# Substitutions in a minibinder against viral A-type inclusion protein

The target was viral A-type inclusion protein, possibly a single domain of it.

Target sequence: MKHVEQDLTTMRKAIDKARDMRYRAEAKLEELENQRTRLLNELEDLGVSPDSLDDEINRLEREIEQSLNDTWALIPRELINNE

Starting binder sequence: SASNALFGGDAIAAKARENRAMSNKIAKIKAARRLLRVLRKLEAGGLSPEERESLLQEAIDIMEELERIP

Co-folded model of the target and the binder:
């Protein structure tokens, strides 16, 4: 009799824990979806399409390399080589 | 001569600011790419509860990284 009550109590606690875990996971997913929307709005403000992130990264990496080369070209040789 | 050096310095400073802004933009876009990949795995389903919790934590960590980029 007593071990049956302990088994039922153990089962109820496990069910309650599983329900809590599901609720917490669902709340985290909803928060993440809200942050995804904010991120996509920020990408739109930056002029970046979420469908072309790889292409945009490759384009910007080429552009910054060119811009760095252009920056080096502005520096007088005397300041770089000690004459 | 001194005027040219000062003018060249202003141009270099402006270019450095542009380069830093571009680098920050690239970092944000790379983090966004990683976040979207994680969200797609979550949307596809078929995950154990442990796998789903791990991916949710990874997504949270990426969002915190994004908030730290200027």
């Amino acid at each position: 009799m007593k071990h049956v009550e302990q088994d039922l109590t153990t089962m109820r606690k496990a069910i309650d824990k599983a329900r809590d875990m599901r609720y917490r996971a669902e709340a985290k997913l909803e928060e993440l979806e809200n942050q995804r929307t904010r991120l996509l709005n920020e990408l739109e403000d930056l002029g970046v399409s979420p469908d072309s992130l790889d292409d945009e990264i490759n384009r910007l990496e080429r552009e910054i390399e060119q811009s760095l080369n252009d920056t080096w070209a502005l520096i007088p040789r005397e300041l770089i080589n000690n004459e | 001569s001194a005027s040219n050096a000062l003018f060249g310095g202003d141009a270099i400073a402006a270019k450095a600011r542009e380069n830093r802004a571009m680098s920050n933009k690239i970092a944000k876009i790379k983090a966004a790419r990683r976040l979207l990949r994680v969200l797609r795995k979550l949307e596809a389903g078929g995950l154990s509860p442990e796998e789903r919790e791990s991916l949710l934590q990874e997504a949270i960590d990426i969002m915190e990284e994004l908030e730290r980029i200027p």

All structures and binding effects described here, however plausible, were computed rather than measured.

## I12L, M63I and L66V

With I12L, M63I and L66V, the binder was predicted to bind less well than its parent, the starting sequence. In the binder's first helix, position 12 shifted from target L74 to I75. In its second, I63 kept methionine's contact with target Q35, and position 66 went from grazing target L39 to grazing E42. These small shifts offered no clear explanation.

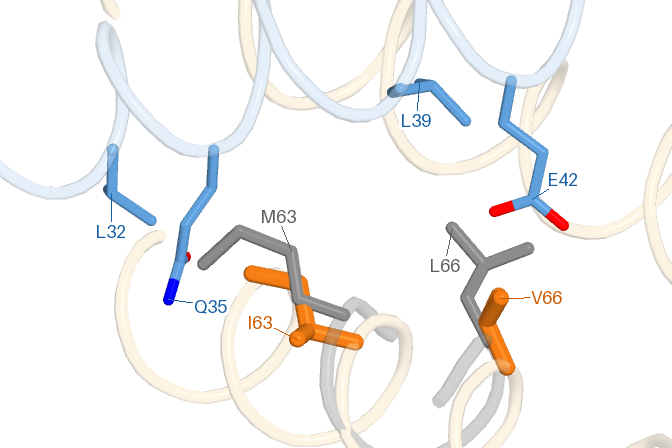
M63I and L66V near target L32, Q35, L39 and E42, with old side chains gray, new ones orange and target residues blue. In every panel, a dashed line is a polar contact in that particular model; the discussion ignores those that don't recur across predictions.

## K15E and A32L

The computed effect of K15E and A32L on binding was strongly unfavorable. Both sat in the first helix, where K15 had lain against target S67 and T71, and A32 against target L43. The variant could not be placed reliably, so neither the charge reversal nor the added bulk could be singled out.

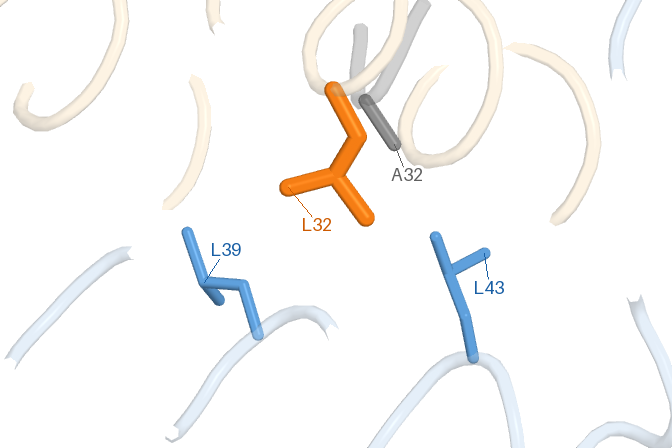
A32L beside target L39 and L43.

## M22G, K30M and A59Q

For predicted binding, M22G, K30M and A59Q were a long step backward, and the complex was too uncertain to interpret. Binder M22 had covered target E63 and I64, K30 had formed a salt bridge with target E61, and A59 had only brushed target L32. Plausibly, glycine removed packing and loosened the helix, while methionine gave up the charge pairing.

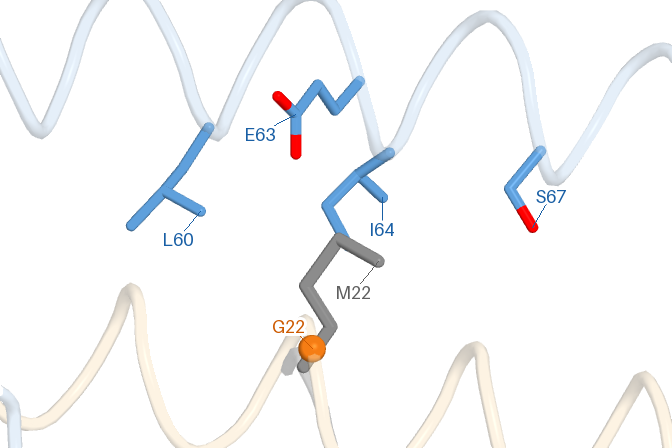
M22G with target L60, E63, I64 and S67.

## E53K and E67P

With E53K and E67P, the complex was expected to form less readily. Binder E53 had paired with target K28, whereas lysine, carrying the same charge as that partner, found no stable contact. Proline lost glutamate's faint contact with target R38 and may have disturbed the end of the second helix. Binder K25 also lost its hydrogen bond to the backbone of target L46.

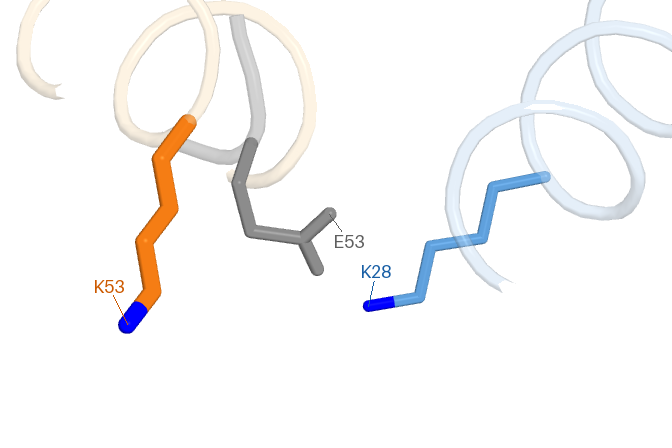
E53K with target K28.

## R33N and L39I

R33N and L39I gave a likely poorer binder than the parent sequence. Binder R33 had stretched across target L53 and I57 and formed a salt bridge with D54. The shorter, neutral asparagine kept L53 but offered D54 only a hydrogen bond. Binder I39 added target L32 to its contact with R36, yet binder E43 lost its salt bridge to that arginine and I29 left target V48. These losses probably outweighed the gain.

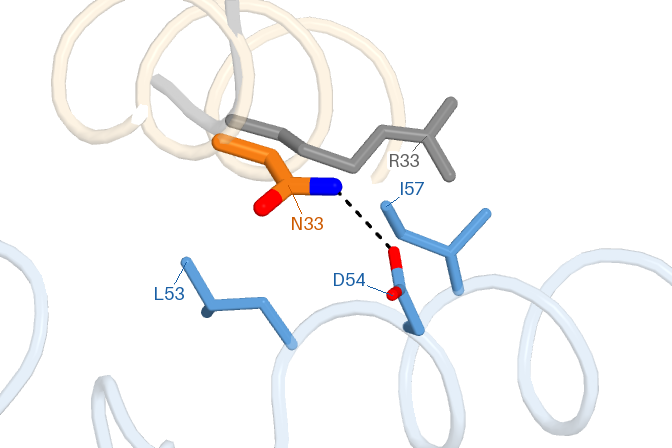
R33N with target L53, D54 and I57.

## A32F, E53R and I60E

A32F, E53R and I60E had a very unfavorable predicted effect. Binder F32 reached target L39 and L40 as well as L43, but the neighboring binder L35 came away from target L39. Binder R53 gave up the salt bridge to target K28, which E60 took over from a previously idle position. The rigid ring may have fitted poorly despite its extra contacts, though the charge changes confounded that reading.

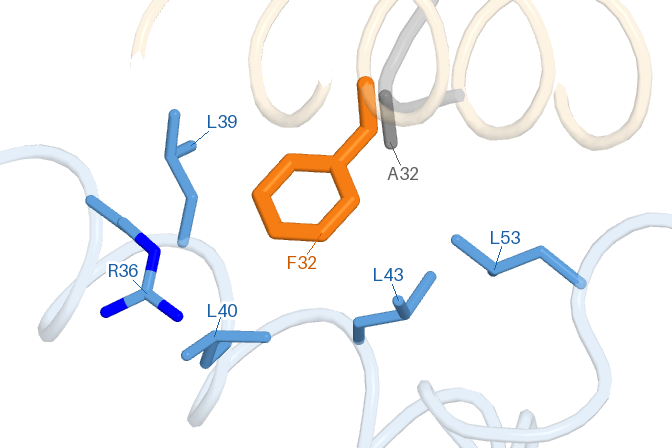
A32F among target R36, L39, L40, L43 and L53.

## R33F and R37E

In terms of modelled binding, R33F and R37E were a major setback, leaving no trustworthy arrangement of the complex. Binder R33 had paired with target D54, and R37 had just reached it. Replacing both with a ring and an acid presumably left that aspartate without a complementary charge.

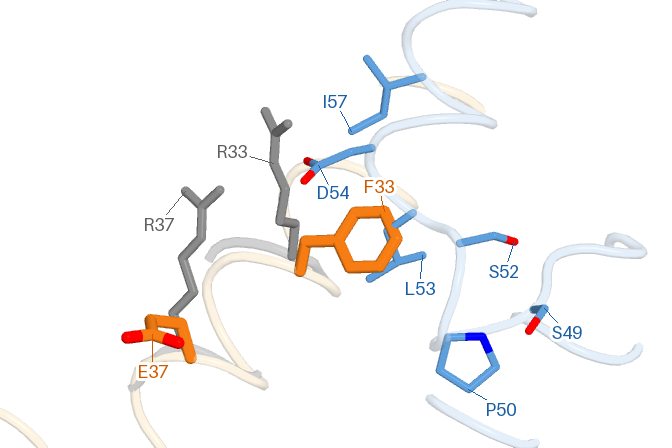
R33F and R37E, laid onto the parent's pose, near target S49, P50, S52, L53, D54 and I57.

## A59L and M63F

A binder carrying A59L and M63F was predicted to form its complex less readily. Binder L59 only skimmed target L32 and Q35, while F63 kept the contact with target Q35 and added R38. Larger hydrophobic groups apparently did not suit this partly polar stretch facing the binder's second helix.

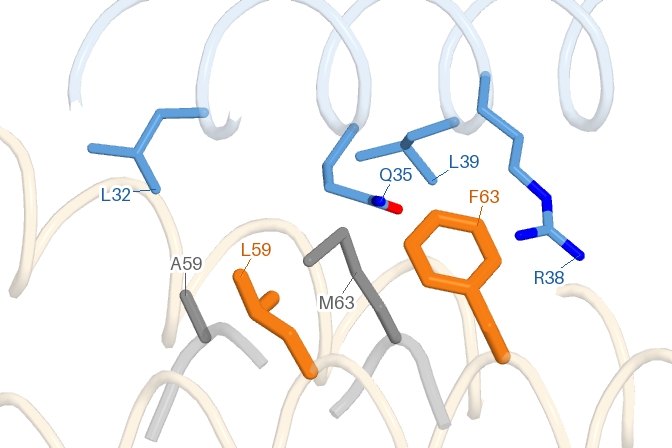
A59L and M63F near target L32, Q35, R38 and L39.

## S23A, E43K and L56E

S23A, E43K and L56E produced a likely better binder, which became the parent sequence. Binder L56 had rested on target K28 and L32, and glutamate instead formed a salt bridge with K28. Binder position 43 switched its charge partner from target R36 to E33, and binder K25 no longer sat close to the like-charged target R59. A23, like the serine, hardly reached target I64, though alanine generally favors helices. Better charge matching was a reasonable explanation, with no single substitution isolated.

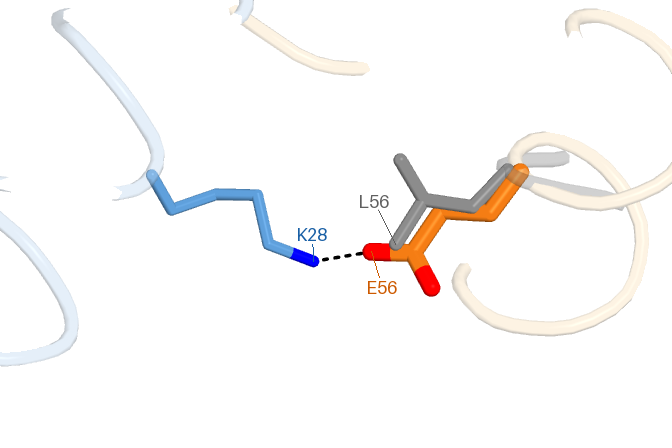
L56E with target K28, the old binder laid onto the new pose.

## N4H, A32F and K43H

The predicted effect of N4H, A32F and K43H was markedly unfavorable. Binder position 4 stayed off the target, and H43 lost lysine's salt bridge to target E33. F32 again added target L40, but binder L36 lost target L39 and binder L42 lost target L32. Phenylalanine had now twice accompanied lost packing elsewhere along the helix, suggesting crowding.

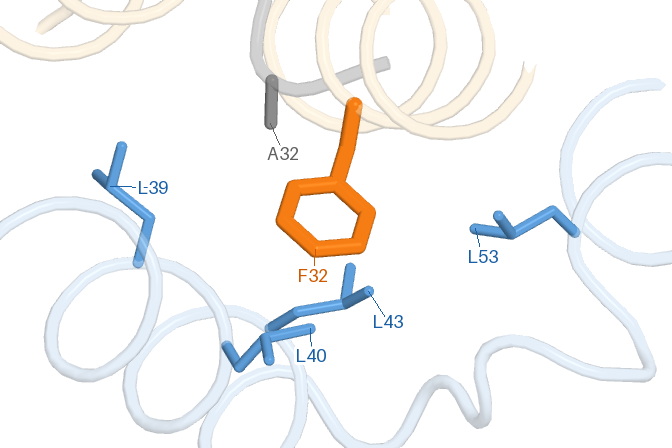
A32F among target L39, L40, L43 and L53.

## N4K and F7V

N4K and F7V were neither a gain nor a loss in predicted binding, and the parent sequence was kept. Both positions lay near the binder's N-terminus and made no lasting target contact before or after, which probably explained the tolerance.

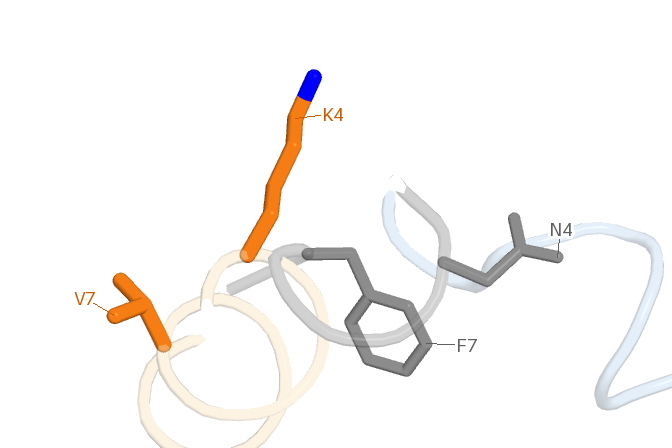
N4K and F7V, the old binder laid onto the new pose, with no target residue close enough to draw.

## A32M and M63Q

With A32M and M63Q, the complex was expected to form more readily, and both were carried forward. Binder M32 kept alanine's contacts with target L39 and L43 and extended to E42 and L46. Its flexible, unbranched chain may have settled where a ring could not. Q63 made only slight contact with target Q35, placing a polar group by a polar surface. Elsewhere, binder L36 gained target L40 and R37 paired with target D54, while K25 left target L60.

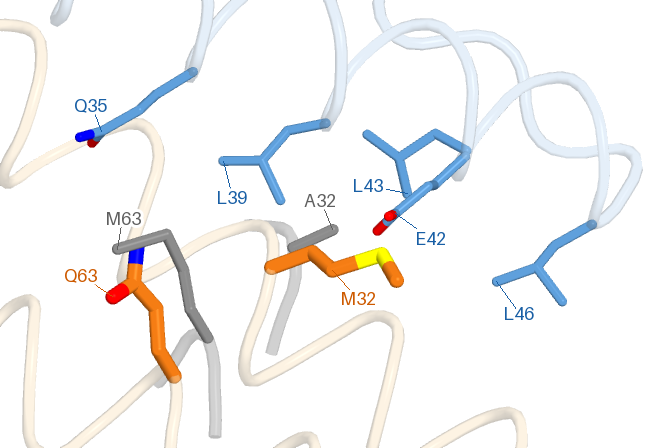
A32M and M63Q with target Q35, L39, E42, L43 and L46.

## R37E and A59R

R37E and A59R made a likely better binder and gave the next parent sequence. Binder A59 had made no stable contact, but arginine formed a salt bridge with target E31, hydrogen-bonded to Q35 and lay across L32, despite the positive K28 nearby. Binder K43 also gained target L32. Since E37 gave up the salt bridge to target D54, the new arginine seemed the likelier source of the gain.

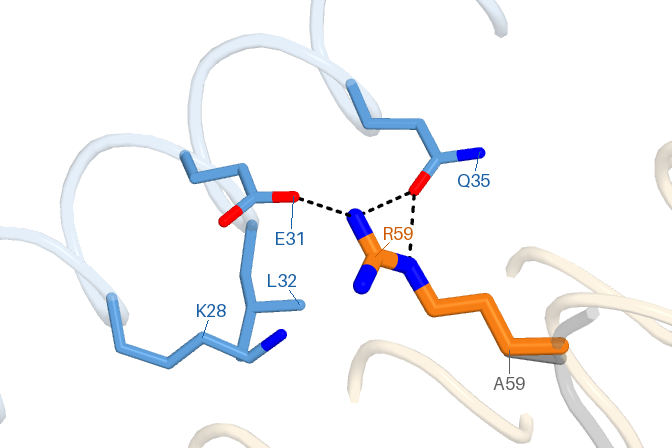
A59R with target K28, E31, L32 and Q35.

## M32L, R59A and Q63M

M32L, R59A and Q63M were computed to be strongly unfavorable for binding. Binder L32 kept target L39, E42 and L43 but fell short of L46. A59 lost all of arginine's contacts, and binder K43 slipped off target L32. Position 63 touched target Q35 only lightly either way, so the losses at 32 and 59 were the more plausible causes.

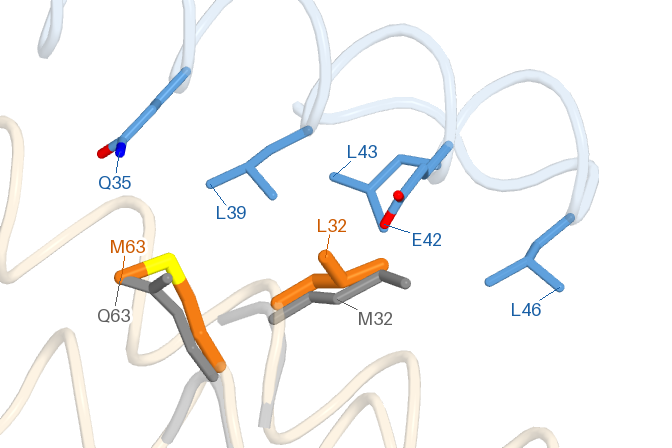
M32L and Q63M with target Q35, L39, E42, L43 and L46.

## L36V and R59Q

For predicted binding, L36V and R59Q were a step backward. Binder V36 still met target R36, L39 and L40, as leucine had. Q59 preserved the hydrogen bond to target Q35 but lost the E31 salt bridge and the packing on L32. This suggested that arginine's charge and length mattered, although valine's weaker helix preference could have contributed.

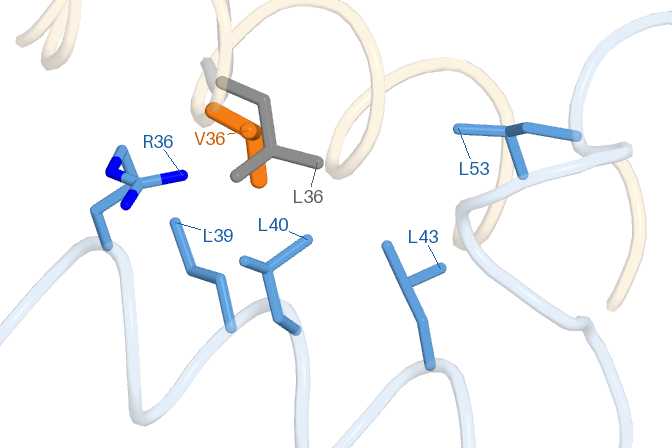
L36V among target R36, L39, L40, L43 and L53.

## R33L and R59A

With R33L and R59A, the complex was predicted to form far less readily. Binder L33 kept target L53 but lost I57 and the salt bridge to D54. A59 again made no lasting contact, and binder K43 left target L32. Removing both arginines probably weakened polar anchors at well-separated sites.

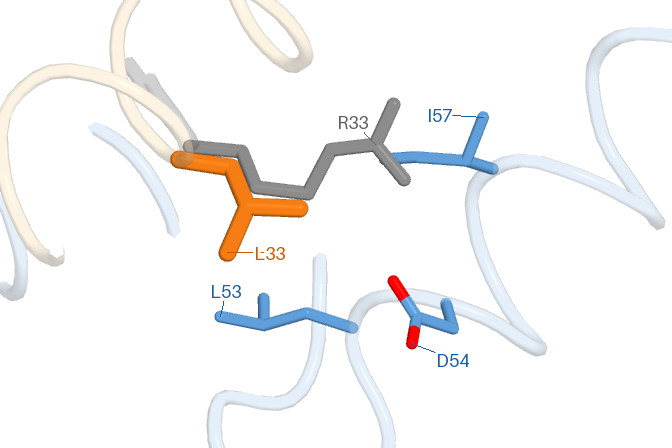
R33L with target L53, D54 and I57.

## L36V and E56Y

L36V and E56Y gave a likely poorer binder. Binder V36 held target L39 and L40 but this time lost R36, and binder K43 left target L32. Y56 lay against target K28 without glutamate's salt bridge. The result was consistent with a preference for an acid there, though the valine might have been responsible too.

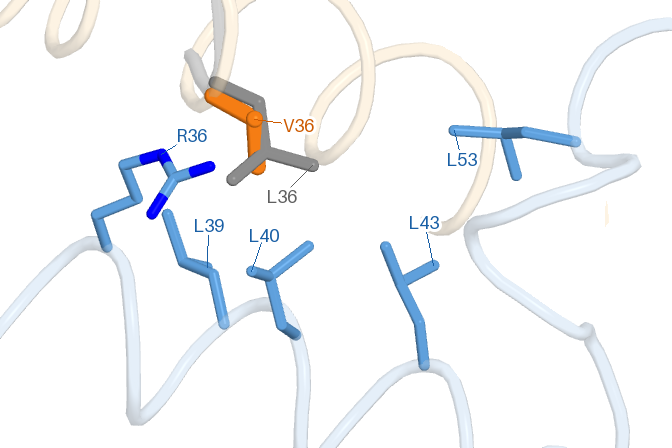
L36V among target R36, L39, L40, L43 and L53.

## What the target wants from a binder

The best design carried S23A, A32M, R37E, E43K, L56E, A59R and M63Q. It was predicted to bind far better than the start, with a confidently modelled interface.

Final binder sequence: SASNALFGGDAIAAKARENRAMANKIAKIKAMRRLLEVLRKLKAGGLSPEERESLEQERIDIQEELERIP

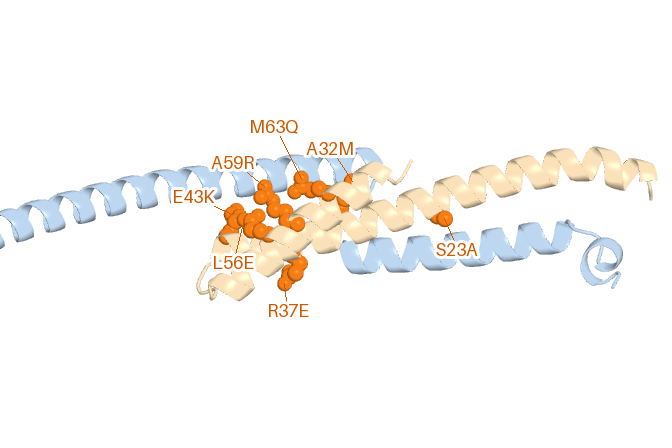
The final complex, with the target pale blue, the binder pale orange and side chains that differ from the start as orange spheres.

The predictions favored a hydrophobic stripe along the binder's first helix. Binder I12, M22, I26 and I29 covered target L74, I64, L60 and I57, among others, while binder M32, L35 and L36 gathered around target L39. At position 32, flexible methionine was preferred, and every variant with leucine or phenylalanine fared far worse. Binder N19 and K25, never varied, supplied hydrogen bonds to target S67 and T71 and to the L46 backbone.

Around that stripe, the models favored long, complementary charges: binder K30 with target E61, R33 with D54, K43 with E33, E56 with K28, and R59 with E31. The arginines appeared especially useful because they combined charge pairing with packing. Binder positions 4 and 7 tolerated change, and position 37 did not need its salt bridge.

The predictions argued against replacing binder R33 or R59 with neutral residues, shortening L36, putting glycine or proline into the helices, and adding hydrophobic bulk opposite target Q35. Because the substitutions always came in groups, each of these preferences remained an inference.